Interface mutations in a nanobody directed at the protein component of bacterial ribonuclease P

The target, the protein component of bacterial ribonuclease P, has the sequence: MKSAPRPDRILPSRESYAFPKSLRLLKRAEFVNLKSSRRRFHTDHFILVFKSNELGTQRLGLSVSKRTGSAVRRNRMKRLLRECFRLHRPEFPAGCDTLIIGKRFEPCINLRLVEQEIESIIVSAQ

The starting binder, a nanobody of 119 residues, has the sequence: QVQLVESGGGLVQPGGSLRLSCAASGSTFSTLEMGWYRQAPGEQRESVASMTDVGQIKYADSVKGRFTISRDNAKNTVALQMNSLKPEDTAVYYCHAGVWEDGEWDHYWGQGTQVTVSS

Backbone model:
């Protein structure tokens, strides 16, 4: 007699759809590779760096400065950036690693501001 | 660490011109952004012009068409040509450098140079 898989063995669809760990950049070696990229674009609050990868997927790395914000503020910024990536993933360059660097951190930053700054860059970087 | 050395401020009459210059030295990490901020007495410091190491330029609306920023990435220098100066341009002008180092974004500032536009 075989047992059927229970539904609780299926991972939440949001994690598998939106932003699984396999789409996140490893910090050390991948960070060094991205520093060599000339595909860098500045906004008021961010720098976006793109580099083609051999994975055929889009990955996201985040560098949010410890010097300009509390842990709470930095974690909020990371959540906003990940949400922007998830919502606008088709607009990010295909087959590329994307690094987003936070140049400064202000309390007024919200998802709309992040989307405005990031979207103009990712569309033009196609 | 980055050290900024600036020059070019002074007194000028309305309609005149000045050229500010700034050189960055120090750390071997790339300076990814250089530019100019200004601060008038009793006001907040504001961005005037900036240029990135890949040539992206921004100007404050109040200076567009009058000020021109240029940058030499090999020498890590930035200049601001200021034409058609007005009394409201009177301020201390600060050279600024944005440097990305060890996963952190750092800001470096010059000592400031006074620009005074007065008849």
């Amino acid at each position: 007699m075989k047992s059927a898989p229970r539904p609780d063995r299926i991972l939440p669809s949001r994690e598998s759809y939106a932003f699984p760990k396999s789409l996140r950049l490893l910090k050390r070696a991948e960070f060094v590779n991205l520093k060599s990229s000339r595909r860098r674009f500045h906004t008021d609050h961010f720098i976006l760096v793109f580099k083609s990868n051999e994975l055929g997927t889009q990955r996201l790395g985040l560098s949010v400065s410890k010097r300009t914000g509390s842990a709470v503020r930095r974690n909020r910024m990371k959540r906003l950036l990940r949400e922007c990536f998830r919502l606008h993933r088709p607009e990010f360059p295909a087959g590329c690693d994307t690094l987003i660097i936070g140049k400064r951190f202000e309390p007024c930053i919200n998802l709309r501001l992040v989307e405005q700054e990031i979207e103009s860059i990712i569309v033009s970087a196609q | 660490q980055v050290q900024l050395v600036e020059s070019g401020g002074g007194l000028v009459q309305p309609g005149g011109s000045l050229r500010l210059s700034c050189a960055a030295s120090g750390s071997t990490f790339s300076t990814l952004e250089m530019g100019w901020y200004r601060q008038a007495p009793g006001e907040q410091r504001e961005s005037v012009a900036s240029m990135t190491d890949v040539g992206q330029i921004k100007y404050a609306d109040s200076v567009k068409g009058r000020f021109t920023i240029s940058r030499d990435n090999a020498k890590n220098t930035v200049a601001l040509q200021m034409n058609s100066l007005k009394p409201e341009d009177t301020a201390v002008y600060y050279c600024h450098a944005g440097v990305w180092e060890d996963g952190e974004w750092d800001h470096y500032w010059g000592q400031g140079t006074q620009v005074t536009v007065s008849s």

Residues are numbered sequentially along each chain, not by an antibody scheme. The site is rich in basic side chains. It includes the target's helical Lys35, the strand residues Arg40, His42, Ile47, Ser63 and Ile101, and the loop residues Asp44, Ser65, Arg67 and Lys103. All structures and binding outcomes described here are computed rather than measured. Each variant is made from, and compared with, the incumbent, meaning the best design so far.

The first variant changes binder Gln56 to Ser and Trp100 to Leu. Gln56, in CDR2, rests against target His42 and hydrogen-bonds to its backbone, while Trp100, in CDR3, lies against target Lys35, Leu99 and Ile101. Introducing the pair is predicted to lower binding. No reliable pose emerges, and the effects of the two smaller side chains cannot be separated.

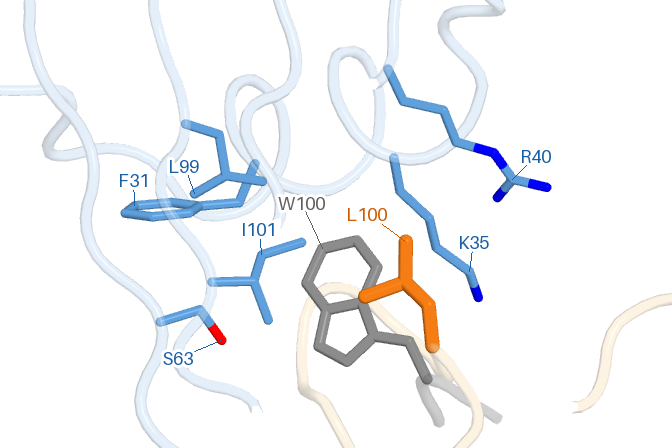
Binder Trp100 to Leu, with the old side chain in gray, the new one in orange, and target residues including Lys35, Leu99 and Ile101 in blue. Here and below, any dashes link polar atoms that lie close in one sampled model; the text counts only contacts that most of the models share.

Binder Asp53 to Thr replaces a CDR2 residue that forms a salt bridge with target Arg40. The mutation is likely to be detrimental to modelled binding, presumably because a neutral hydroxyl cannot pair with arginine as a carboxylate does.

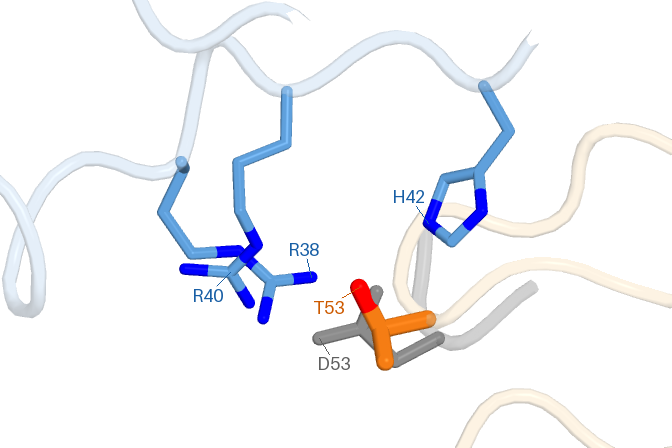
Binder Asp53 to Thr, overlaid on the incumbent's pose, with target Arg38, Arg40 and His42.

Asp53 to Thr is next combined with Gly103 to Ser, at a binder glycine whose backbone hydrogen-bonds to target Ser63. Together they leave the predicted hold on the target looser. Since the threonine is unfavorable alone, the serine's own effect remains unknown.

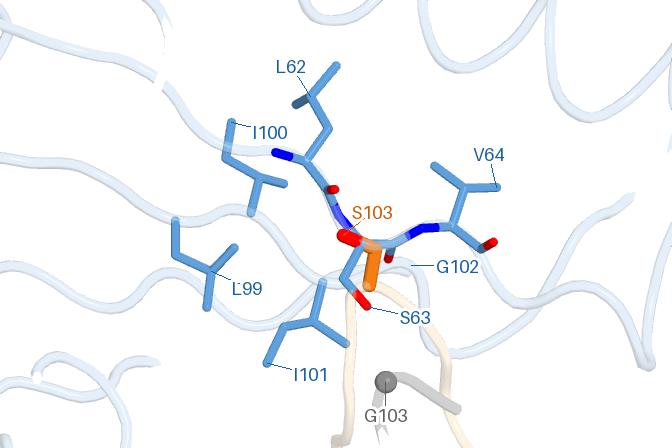
Binder Gly103 to Ser, overlaid on the incumbent's pose, near target Ser63, Val64 and Ile101.

Binder Trp105 to Gln alters a CDR3 residue that sits against target Ile47 and Lys103 and hydrogen-bonds to the lysine's backbone. With this mutation, the complex is expected to be less stable. Glutamine can still donate a hydrogen bond, which suggests that the broad ring surface matters.

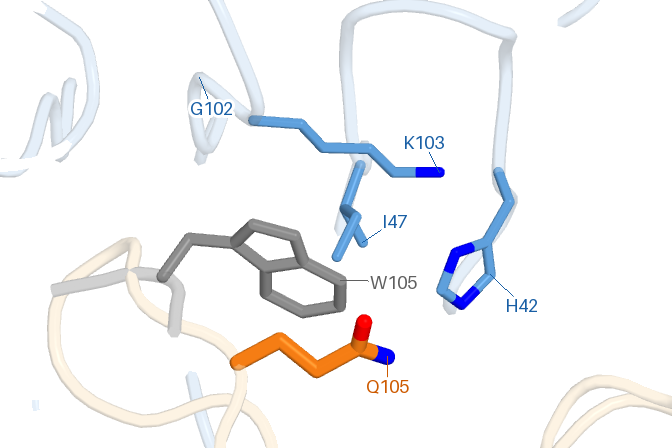
Binder Trp105 to Gln, with target His42, Ile47, Gly102 and Lys103.

Binder Trp105 to Ala trades the same contacts for a methyl group. In the prediction it appears to impair binding, probably because it leaves target Ile47 uncovered.

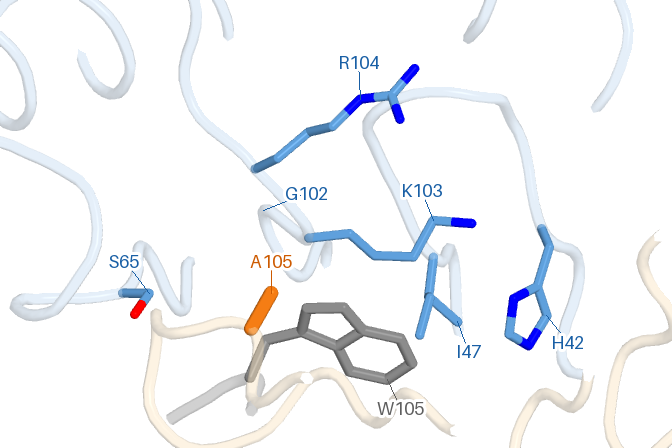
Binder Trp105 to Ala, overlaid on the incumbent's pose, near target Ile47, Ser65 and Lys103.

Binder Gln56 to Leu removes the amide that meets target His42. Introducing it lowers computed binding. Leucine is similar in size but has no polar group, so loss of the hydrogen bond to the target backbone is a plausible cause.

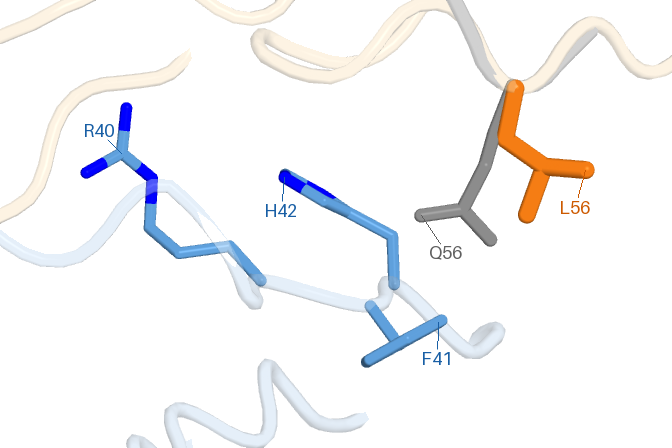
Binder Gln56 to Leu, overlaid on the incumbent's pose, with target Arg40, Phe41 and His42.

Binder Trp105 to Val puts a branched aliphatic group where the indole meets target Ile47 and Lys103. It is predicted to be detrimental to binding. As with glutamine and alanine, the binder cannot be placed with confidence, and hydrophobicity alone seems insufficient without tryptophan's reach and shape.

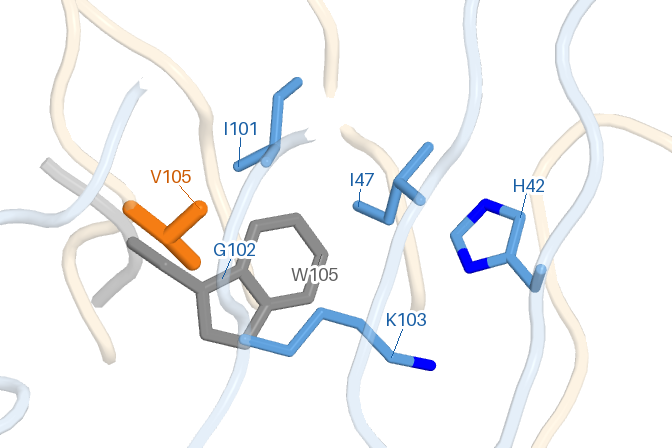
Binder Trp105 to Val, near target His42, Ile47, Ile101 and Lys103.

Binder Trp100 to Ser exchanges the ring lying against target Lys35, Leu99 and Ile101 for a small polar group. This leaves the modelled hold looser, most likely because serine cannot cover that largely nonpolar patch.

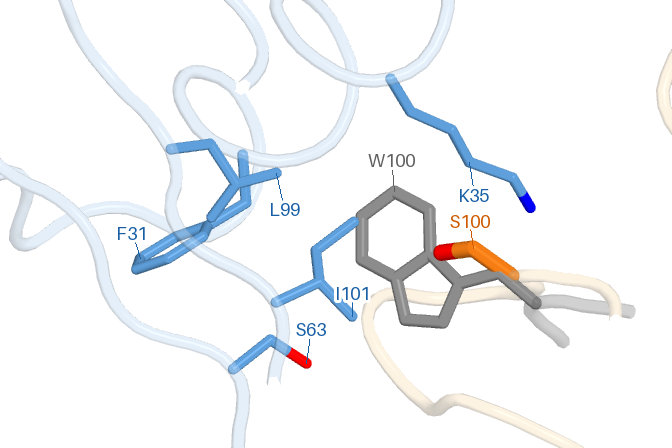
Binder Trp100 to Ser, near target Phe31, Lys35, Leu99 and Ile101.

Binder Leu32 to Tyr enlarges a CDR1 residue that only grazes target Arg40, His42 and Ile47. Assuming the binder acquires it, the complex is predicted to be less stable. The ring may be too bulky for the space, although there is no dependable pose to confirm this.

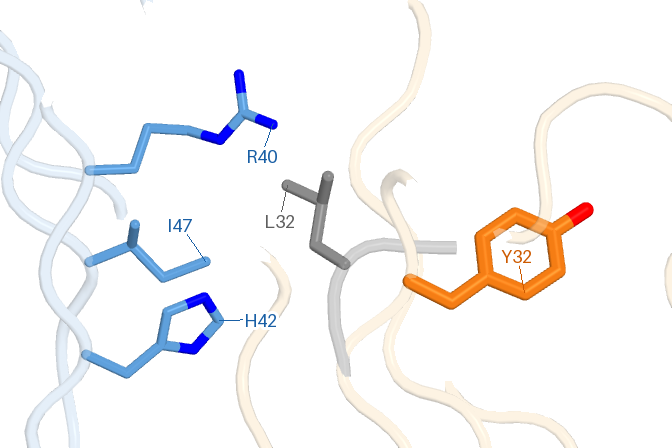
Binder Leu32 to Tyr, overlaid on the incumbent's pose, with target Arg40, His42 and Ile47.

Binder Thr31 to Ile changes a CDR1 residue with no persistent target contact. It appears to improve predicted binding, and this variant replaces the starting design as the incumbent. Ile31 itself only brushes target Lys35. However, the backbone of binder Phe29 now hydrogen-bonds to that lysine, and binder Leu32 settles against target Leu34 and Lys35, while binder Trp100 gives up its Lys35 contact. The benefit therefore seems indirect, arising from how CDR1 sits on the helix.

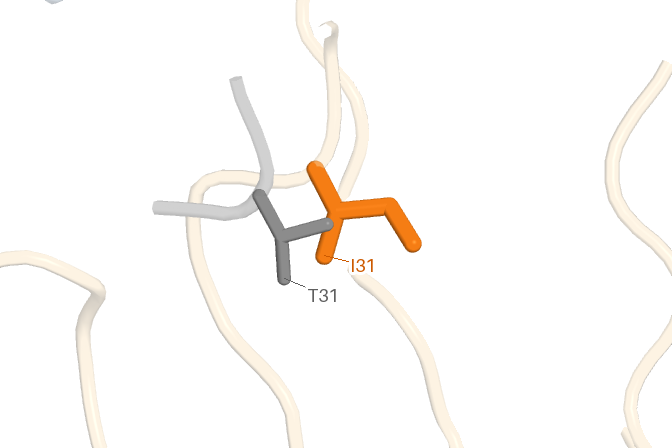
Binder Thr31 to Ile, with no target residue close enough to be drawn.

Binder Thr28 to Asp adds a negative charge at a CDR1 position in glancing contact with target Lys35. Introducing it is predicted to lower binding sharply, and no trustworthy pose remains. The contacts do not explain this, since a nearby lysine might be expected to welcome an acid.

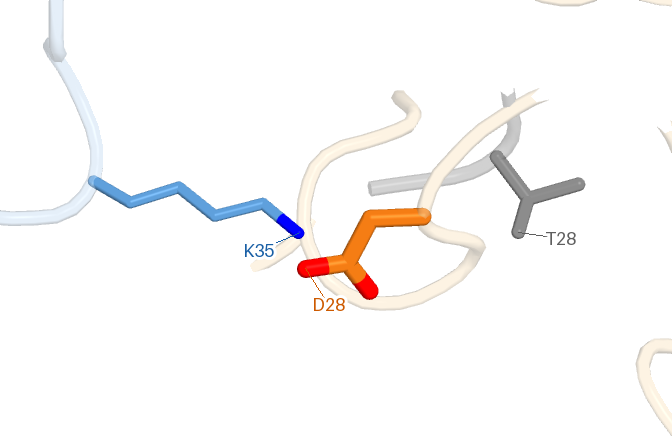
Binder Thr28 to Asp, overlaid on the incumbent's pose, with target Lys35.

Binder Ile31 to Glu is paired with Trp100 to Leu. In the incumbent, Ile31 brushes target Lys35, while Trp100 lies against target Leu34, Ser63 and Ile101 and hydrogen-bonds to the backbone of target Phe31 and Val32. The pair is likely to be detrimental to computed binding. Glu31 forms a salt bridge with Lys35, and Leu100 still meets Leu34 and Ile101 but lacks the hydrogen bonds. The pose shifts, bringing binder Asp102 and Glu104 to target Arg28 and undoing the helix contacts of binder Phe29 and Leu32. The new charge pairs apparently do not repay these losses, though neither mutation can be blamed alone.

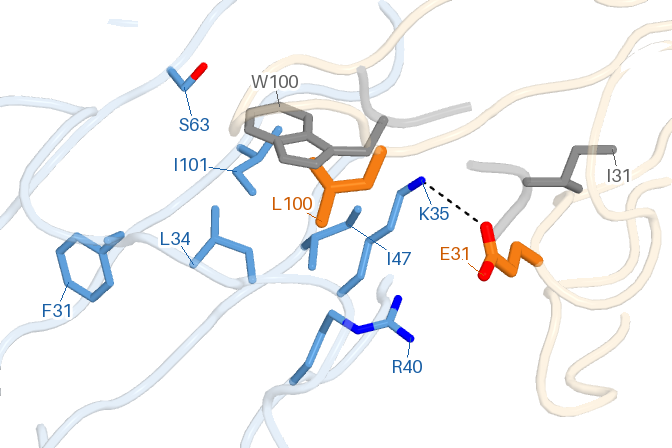
Binder Ile31 to Glu and Trp100 to Leu, near target Phe31, Leu34, Lys35 and Ile101.

Binder Asp53 to Tyr substitutes an aromatic ring for the charged partner of target Arg40. It leaves the predicted hold far looser. Tyrosine can stack on arginine, but here that seems no substitute for the salt bridge.

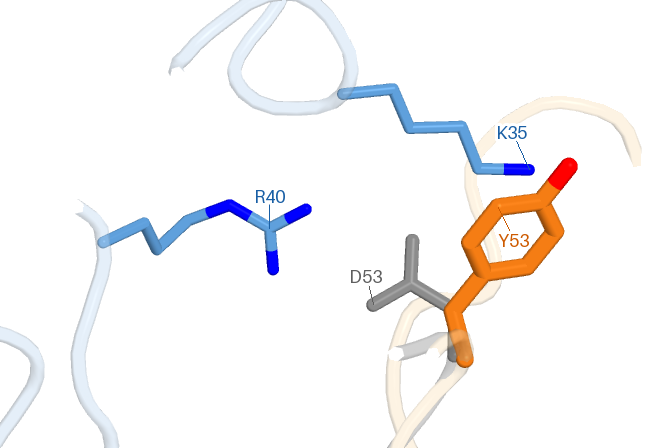
Binder Asp53 to Tyr, overlaid on the incumbent's pose, with target Lys35 and Arg40.

Binder Glu33 to Leu and His107 to Tyr both alter partners of target Lys103, which forms a salt bridge with Glu33 and, through its backbone, a hydrogen bond with His107. With both mutations, the modelled complex is less stable. Leu33 merely skims target His42, and Tyr107 makes only light contact with target Arg67 and Lys103, although binder Glu104 gains a salt bridge to target Arg28. Losing the polar bonds to Lys103 is the probable cost, with each mutation's share unresolved.

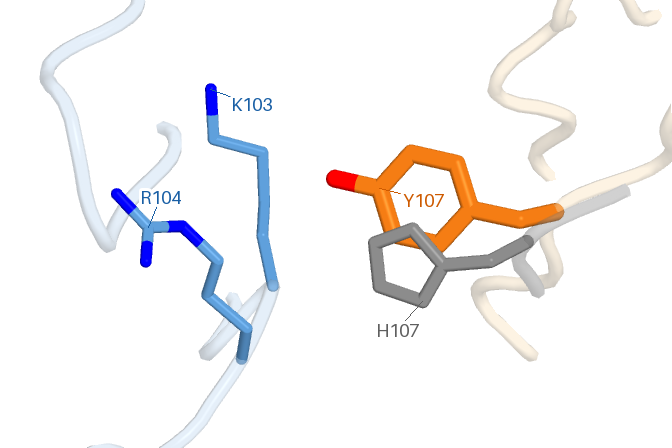
Binder His107 to Tyr, with target Lys103 and Arg104.

Binder Val54 to Leu lengthens a CDR2 side chain that scarcely reaches target Arg40. It appears to improve computed binding and joins Ile31 in the incumbent. Leu54 now rests against Arg40, and binder Glu33 gains a hydrogen bond to target His42. The extra reach probably adds nonpolar contact with the arginine while leaving its charge available to binder Asp53.

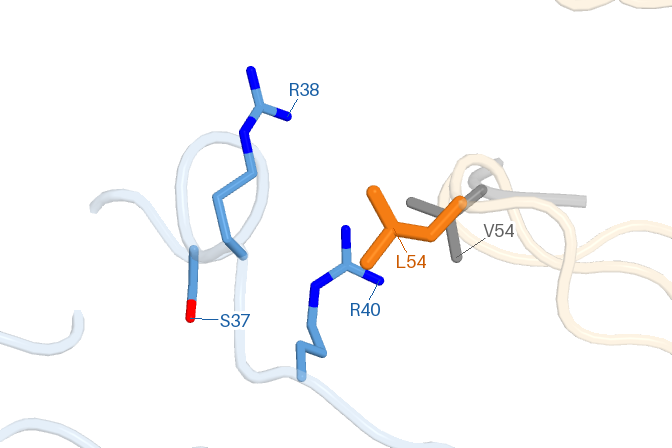
Binder Val54 to Leu, with target Ser37, Arg38 and Arg40.

Binder Asp53 to Trp places a large ring at the salt bridge with target Arg40. Introducing it is expected to lower binding greatly. The missing charge is the likely cause shared with threonine and tyrosine, and bulk may add to the penalty.

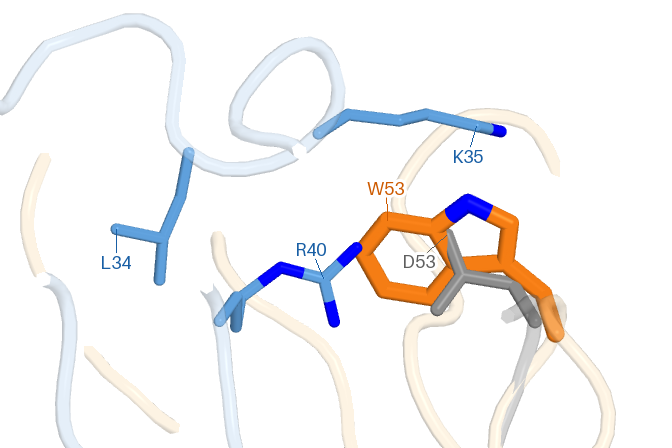
Binder Asp53 to Trp, overlaid on the incumbent's pose, with target Leu34, Lys35 and Arg40.

Binder Asp53 to Gln and Gln56 to Lys change the partners of target Arg40 and His42, respectively. The combination is predicted to be strongly detrimental to binding and yields no reliable pose. Removing an acid and adding a base beside an arginine plausibly creates repulsion, but neither mutation is tested alone.

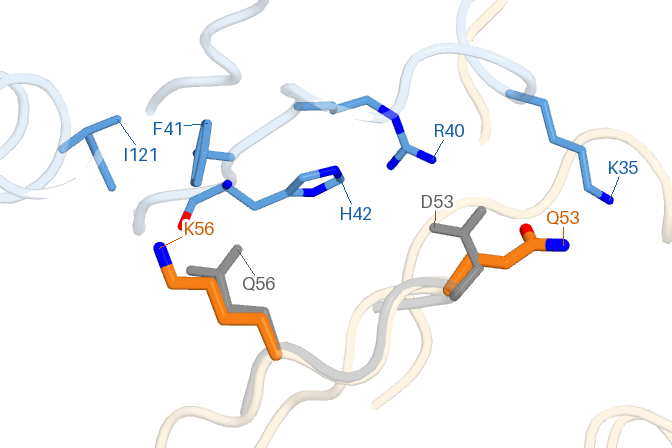
Binder Asp53 to Gln and Gln56 to Lys, overlaid on the incumbent's pose, near target Arg40, Phe41 and His42.

Binder Lys58 to Arg comes together with His107 to Asn. Lys58 forms a salt bridge with target Asp44, and His107 hydrogen-bonds to the backbone of target Lys103. The pair leaves the predicted hold tighter, and both mutations enter the incumbent. Arg58 keeps the salt bridge, lies against target Thr43 and Asp44, and hydrogen-bonds to the backbone of target His42 and Thr43, despite approaching the like charge of Lys103. Asn107 preserves the histidine's hydrogen bond, and Tyr37 of the binder framework comes to rest on target Arg104. The broader hydrogen bonding of arginine may explain the gain, but the credit belongs to the pair.

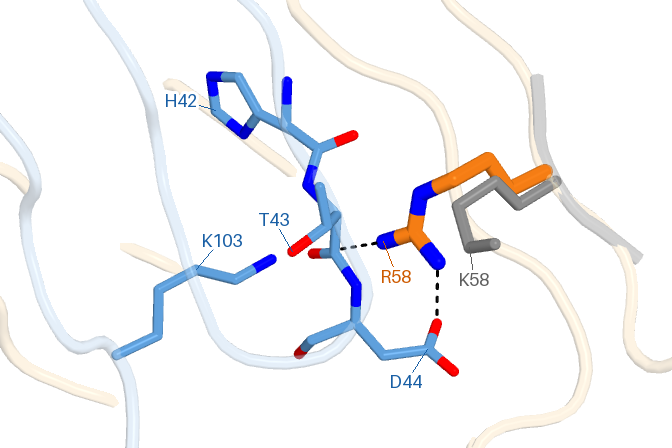
Binder Lys58 to Arg, with target His42, Thr43, Asp44 and Lys103.

The best design overall carries Thr31 to Ile, Val54 to Leu, Lys58 to Arg and His107 to Asn. It is predicted to bind far better than the starting design, with a confidently modelled interface. Its sequence is: QVQLVESGGGLVQPGGSLRLSCAASGSTFSILEMGWYRQAPGEQRESVASMTDLGQIRYADSVKGRFTISRDNAKNTVALQMNSLKPEDTAVYYCHAGVWEDGEWDNYWGQGTQVTVSS

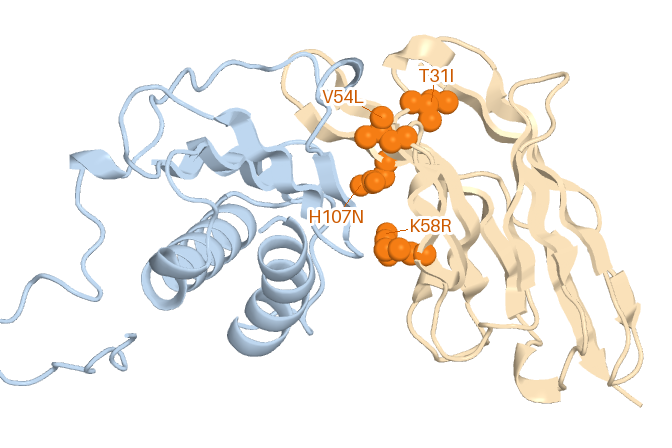
The whole final complex, with the target in pale blue, the binder in pale orange and the side chains that differ from the start as orange spheres.

Against this target, the predictions favor tryptophans at binder positions 100 and 105, covering target Leu34, Ile101 and Ile47, surrounded by matched charges. Binder Asp53 opposite target Arg40 is the best supported pairing. The final interface also sets binder Glu33, Arg58 and the untested Asp106 against target Lys103, Asp44 and Arg67, respectively. The favored designs have side chains that hydrogen-bond to the target backbone at binder positions 56, 58 and 107, and aliphatic ones at 31, 32 and 54, beside the helix and Arg40. The predictions argue against shrinking either tryptophan, neutralizing Asp53, or placing leucine at 56, tyrosine at 32 or aspartate at 28. Although the site is basic, they favor keeping the existing salt bridges and refining the packing around them over adding acids near target Lys35.